Mutating a nanobody against a Porticoccus DUF1415 protein

The target was a DUF1415 domain-containing protein from Porticoccus, and the sequence used may represent just one domain of it. The binding site was mostly helical, with a short strand and some loops, and it mixed hydrophobic side chains with polar and charged ones.

Target sequence: MPQTRPPSHEWVTKQVKHWLETIVVGLNLCPFAKRELVKDRIRFFVSAATNEEMLVCDLEAELERLDRDPSIETTLIIHPQVLEDFFDYQQFLIWADQVLKRMGFRGVFQIASFHPDYQFLNSVEHAPGNYTNRSPYPMLHLLREDSLANAIANYPDTDKIPERNIARLESLEPEELRALFFTARQHSEAPSDN

Starting nanobody: EVQLVESGGGLVQPGGSLRLSCAASGFTISSFYMSWVRQAPGKGLEWIGRIAKDGSTDYNPSLKSLVTISRDNSKNTLYLQMNSLRAEDTATYYCARELFANAGGPGFFSIWGQGTTVTVSS

Every structure and every verdict on binding here came from computation, not measurement. Residues are numbered sequentially along each chain rather than by an antibody scheme.

The binder, a 122-residue nanobody, met the target mainly through its CDR3 loop and several framework residues. Each step mutated the best design so far, called the reference, and was compared with it. Mutations were carried forward only when a variant became the new reference.

Step 1. F100L changed a CDR3 phenylalanine that rested against the target's I152. The predicted effect was positive, and this variant became the reference. The leucine kept that contact and also reached the target's L148, suggesting that a branched aliphatic side chain fitted this hydrophobic stretch of helix better than a flat ring.

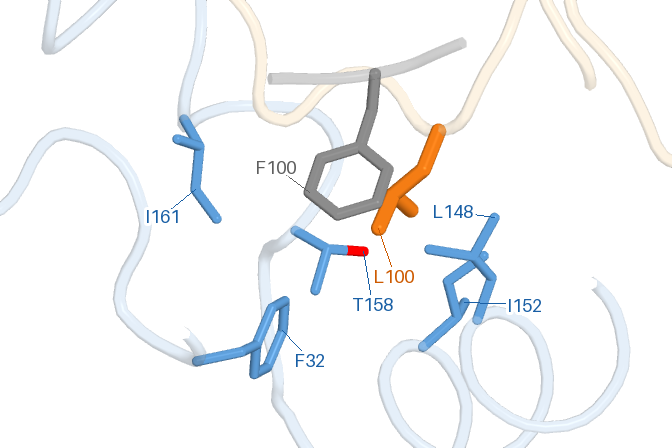
F100L, with the old side chain in gray, the new one in orange and target residues including L148 and I152 in blue. These views use one predicted model apiece and draw its polar contacts as dashes; the description keeps to bonds found in a majority of the models.

Step 2. L99V+P106Y altered two CDR3 residues: a leucine lying against the target's Q110 and A112, and a proline against its N122. Predicted binding was about the same, so the reference stayed. The shorter valine retained only Q110, while the tyrosine met the target's P162. Both mutations may have been neutral, or their effects may have cancelled.

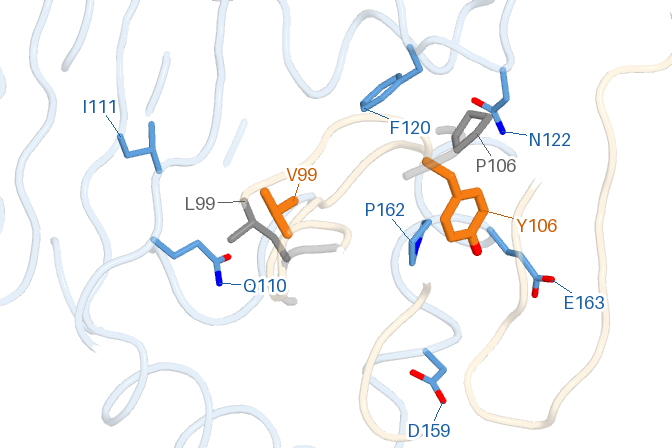
L99V+P106Y, with target residues including Q110, N122 and P162.

Step 3. L99T put a small polar residue in place of the same leucine, which touched Q110 and A112 on the target's strand. The predicted effect was neutral. Threonine only grazed Q110, so the leucine's packing there appeared to be dispensable in this design.

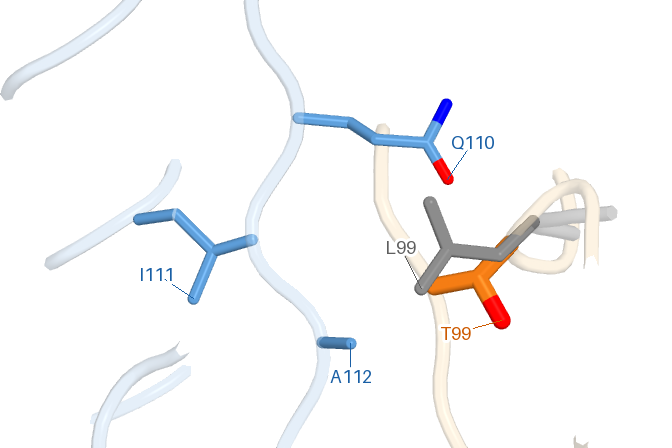
L99T beside the target's Q110, I111 and A112.

Step 4. P106F exchanged the CDR3 proline next to the target's N122 for an aromatic residue. The modelled complex was about as stable as before. Phenylalanine still leaned on N122 and made a backbone hydrogen bond to it, but the larger ring found no new partner, which may be why it added nothing.

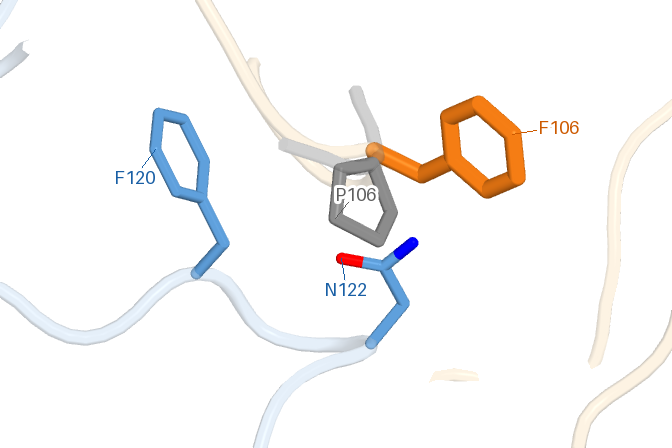
P106F near the target's F120 and N122.

Step 5. N102H replaced a CDR3 asparagine that only brushed the target's I161 and P162. It made no appreciable difference to predicted binding. Histidine touched the same pair just as lightly, so neither side chain seemed to contribute much.

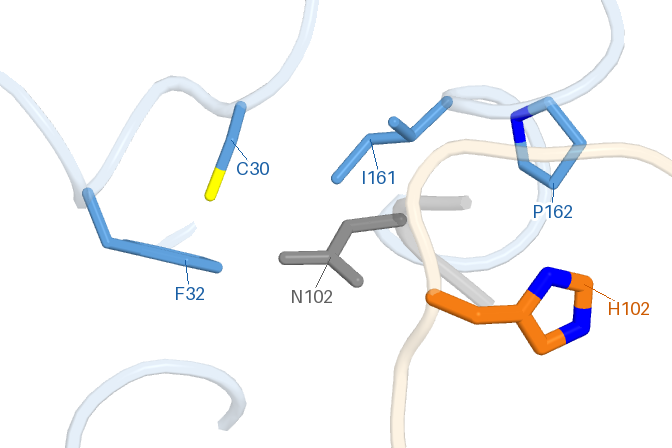
N102H with the target's C30, F32, I161 and P162.

Step 6. R97K swapped one positive residue for another at the base of CDR3, where arginine formed a salt bridge with the target's E145. The mutation was predicted to impair binding. Lysine lost the bridge and made only a glancing contact with the target's Q110. Charge alone was apparently insufficient without arginine's longer reach and broad guanidinium group.

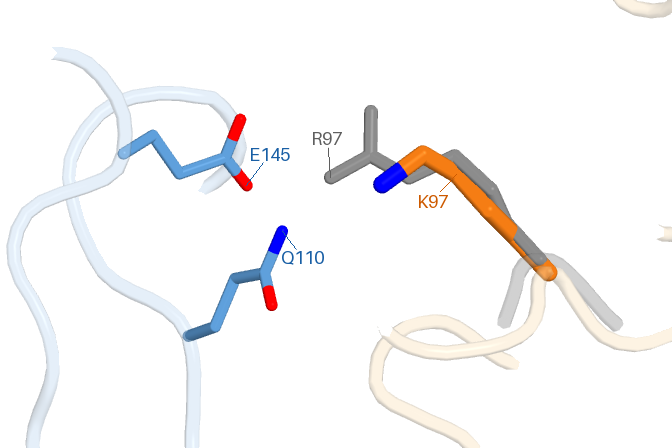
R97K with the target's Q110 and E145.

Step 7. I111K introduced a charge at the end of CDR3, where isoleucine lay against the target's R106. The predicted effect was strongly negative. The variant could not be placed reliably on the target, leaving no new contacts to interpret. One plausible cause was the replacement of hydrophobic packing with a positive charge beside an arginine.

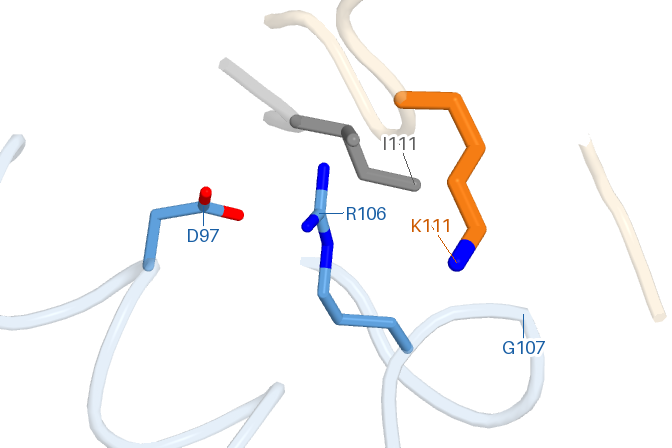
The binder's I111K with the target's D97, R106 and G107.

Step 8. A103Q+P106E made two CDR3 positions polar. The alanine had scarcely reached the target's P162, and the proline sat against its N122. Predicted binding stayed roughly level. Glutamine hydrogen-bonded to the backbone of the target's T132 and, through its own backbone, to N165. The glutamate residue formed hydrogen bonds with the target's L121 and N122. These bonds may only have repaid the cost of taking polar groups out of water.

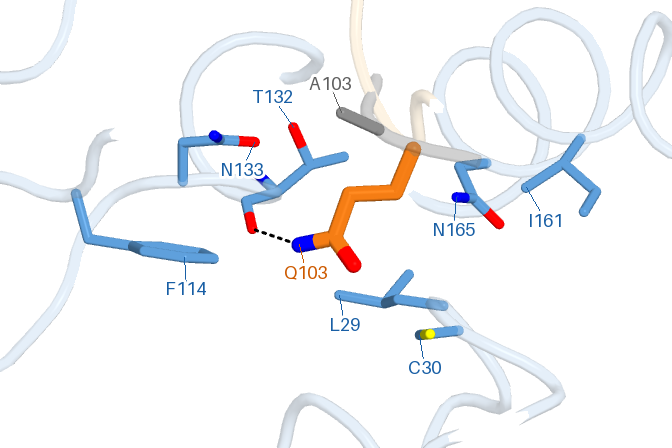
A103Q among target residues including C30, T132 and N165.

Step 9. A103L+P106F put hydrophobic residues in place of that same alanine, near the target's P162, and proline, against its N122. The pair was predicted to stabilize the complex and joined F100L in the reference. L103 nestled against the target's C30, F114 and T132, with a backbone hydrogen bond to N165. The binder's F106 behaved as in step 4, and its V37 lost contact with the target's L121. Since P106F alone had been neutral, the gain probably came from leucine filling a largely nonpolar space.

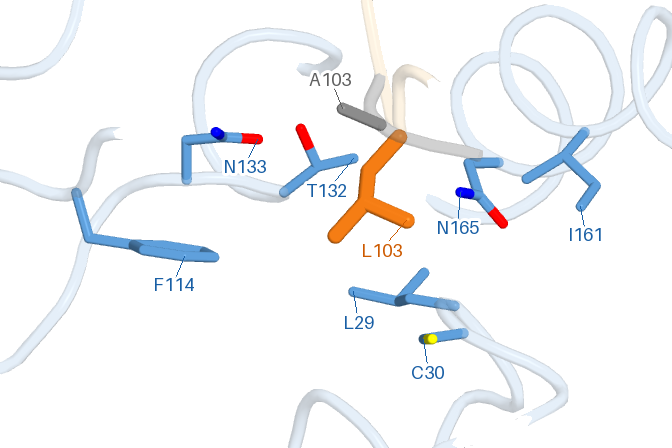
A103L among target residues including C30, F114 and T132.

Step 10. L103H+G107R replaced that leucine, seated against the target's C30, F114 and T132, and a CDR3 glycine with no persistent contact. Together they were predicted to impair binding severely. Histidine kept C30 and the backbone bond to N165 but no longer touched F114 or T132, while arginine found no stable partner and nearby contacts shifted. Lost hydrophobic packing, a loop strained by losing glycine, or both could have been responsible.

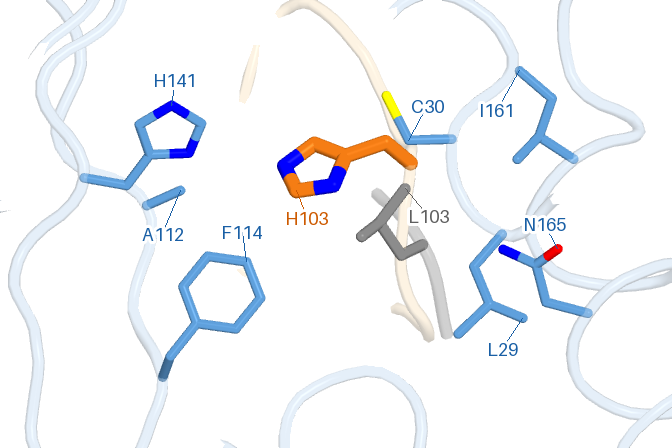
L103H with target residues including C30, F114 and N165.

Step 11. S110V changed a CDR3 serine in faint contact with the target's D97 and Q110. The predicted effect was negative. Valine pressed against Q110, and elsewhere the binder gained contacts with the target's I152 while its L100 lost E145 and its L103 lost T132. The local contact did not explain the result, though the branched side chain may have nudged the loop out of position.

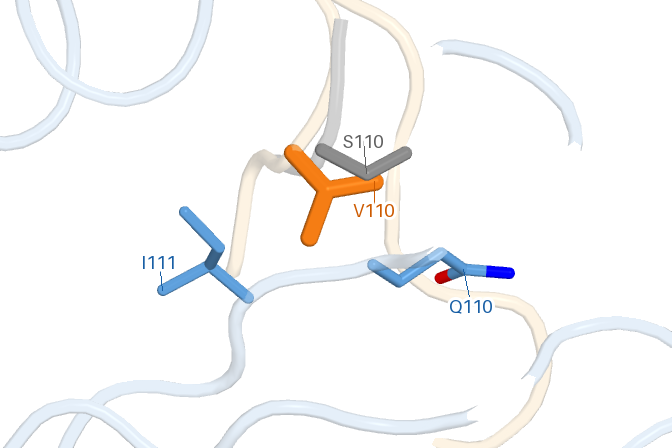
The binder's S110V beside the target's Q110 and I111.

Step 12. L99K placed a charge where the CDR3 leucine covered the target's Q110 and A112. This was predicted to destabilize the complex. Lysine touched the same residues, and the binder's V37 regained the target's L121, so lost contacts were not the explanation. As valine and threonine had been tolerated earlier, the likelier problem was a partly buried positive charge.

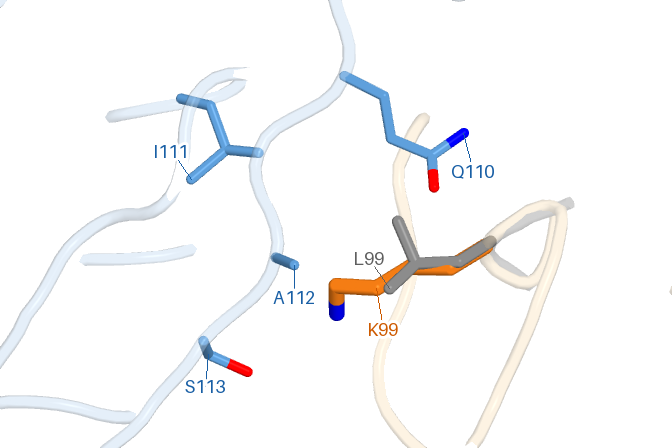
L99K along the target's strand from Q110 to S113.

Step 13. F106G removed the CDR3 ring that leaned on the target's N122. The prediction for binding hardly moved, and the reference kept phenylalanine. Glycine preserved the backbone hydrogen bond to N122 and added one to the backbone of the target's L121, with a few contacts shifting elsewhere. The side chain here seemed to matter little, which supported A103L as the source of the gain in step 9.

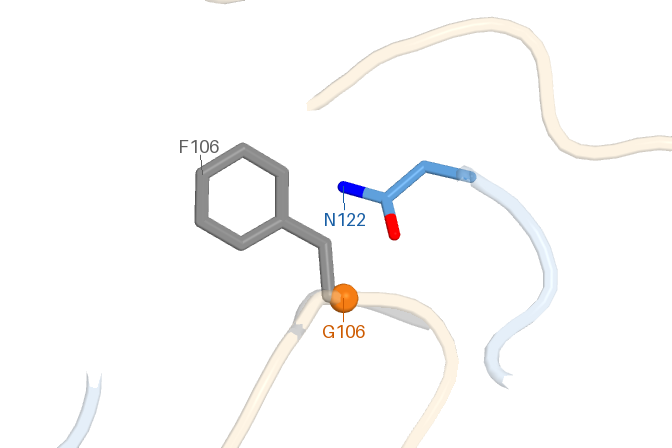
F106G next to the target's N122.

Step 14. A101Q+S110D changed two lightly engaged CDR3 residues: an alanine near the target's L148, I152 and T158, and the serine near its D97 and Q110. A large negative effect was predicted. Glutamine touched and hydrogen-bonded to T158, and aspartate did likewise with Q110, but the aspartate also sat close to the target's E145. Repulsion between these acids was a plausible cause, although neither mutation was tested alone.

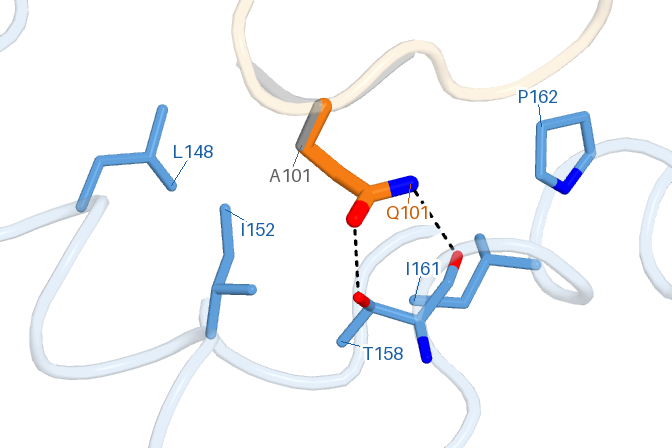
A101Q with target residues including L148, I152 and T158.

Step 15. A101L enlarged the same alanine, which only skimmed the target's L148, I152 and T158. It was predicted to improve binding and was added to the reference. Leucine settled against the target's F32 and L148, probably burying hydrophobic surface that alanine was too short to cover. The binder also gained a hydrogen bond from Y33 in CDR1 to the target's D159, while its V37 and L100 picked up the target's L121 and Q110, respectively.

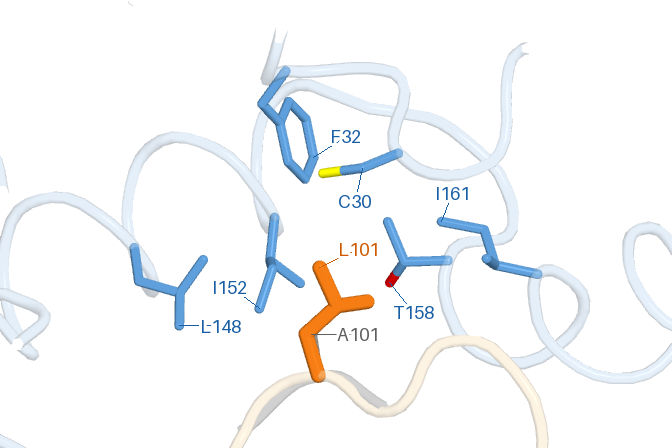
A101L with target residues including F32, L148 and I152.

Step 16. R97A cut back the CDR3 arginine that paired with the target's E145. The complex was predicted to be destabilized. Alanine made no lasting contact with the target. Together with the lysine in step 6, this pointed to the salt bridge as arginine's likely contribution.

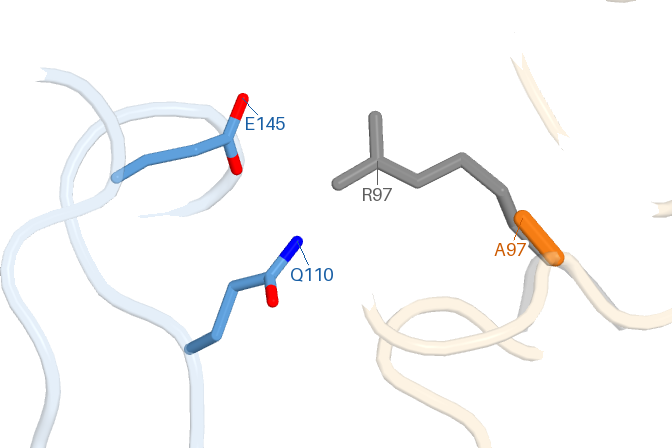
R97A with the target's Q110 and E145.

Step 17. L100W+L103K replaced two CDR3 leucines, the first lying against the target's Q110, E145 and L148, the second against its C30 and T132. The pair was predicted to destabilize the complex greatly. Tryptophan traded E145 for the target's I152, and lysine kept C30 but lost T132. Among other shifts, the hydrogen bonds from the binder's Y33 and G104 disappeared. Excess bulk at 100 or a charge in nonpolar surroundings at 103 may have been to blame, but their effects could not be separated.

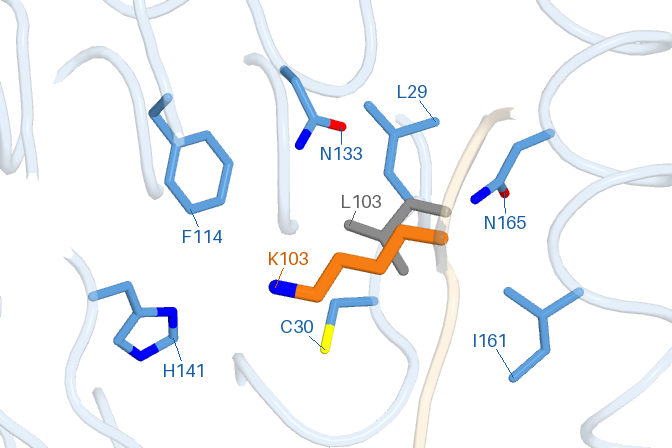
L103K with target residues including C30, F114 and N165.

Step 18. G104Q+G105V gave side chains to adjacent CDR3 glycines. The first made a backbone hydrogen bond to the target's T132, and the second lightly touched its F120, N122 and P162. The predicted effect was negative. Glutamine contacted the target's F120, G129 and I166, and valine its P162 and I166, but hydrogen bonds to T132, N122 and D159 were lost, as was packing by the binder's S110. One or both glycines may have allowed a loop shape worth more than the added contacts.

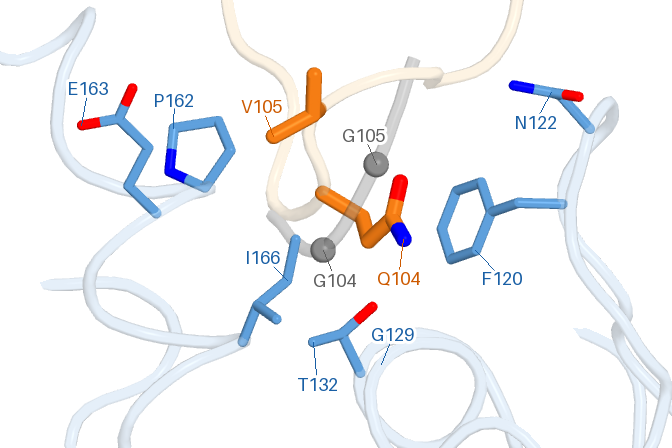
G104Q+G105V with target residues including F120, T132, P162 and I166.

The best design overall was the reference from step 15, carrying F100L+A101L+A103L+P106F. It was predicted to bind far better than the starting nanobody, and its interface was modelled with confidence.

Final nanobody: EVQLVESGGGLVQPGGSLRLSCAASGFTISSFYMSWVRQAPGKGLEWIGRIAKDGSTDYNPSLKSLVTISRDNSKNTLYLQMNSLRAEDTATYYCARELLLNLGGFGFFSIWGQGTTVTVSS

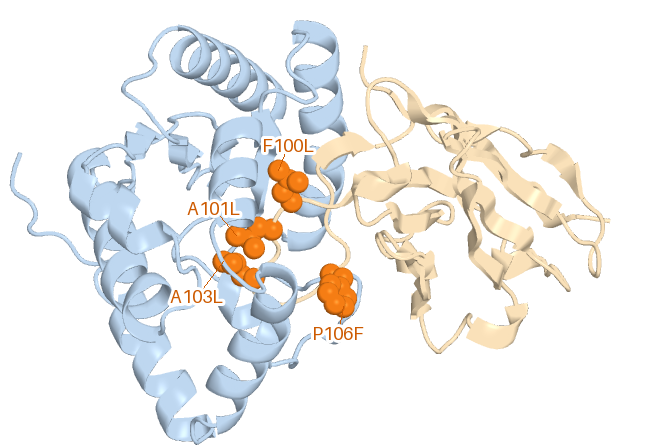
The final complex, with the target in pale blue, the binder in pale orange and side chains that differ from the start as orange spheres.

Against this target, the predictions favored medium-sized hydrophobic side chains in the middle of CDR3: leucine at 100 against the target's L148, at 101 against its F32 and L148, and at 103 against its C30 and T132. They also favored keeping the binder's R97 paired with the target's E145, and the binder's I111 against the target's R106. Around this core, the binder's Y33 and K53 engaged the target's D159, and framework residues V2, V37, Q39, L45, W47 and W112 extended the interface, though none of these was varied.

Binder position 106 tolerated very different side chains, 102 accepted histidine, and 99 accepted smaller uncharged residues. The predictions disfavored lysine at 99 or 111 and valine in place of serine at 110. On the weaker evidence of paired mutations, they also argued against aspartate at 110, glutamine at 101, tryptophan at 100, histidine or lysine at 103, and replacing the glycines at 104, 105 and 107. Extra hydrogen bonds alone were no guarantee of better predicted binding. The most favored pattern was to cover the target's nonpolar patches with leucine while preserving the salt bridge and the loop's glycines.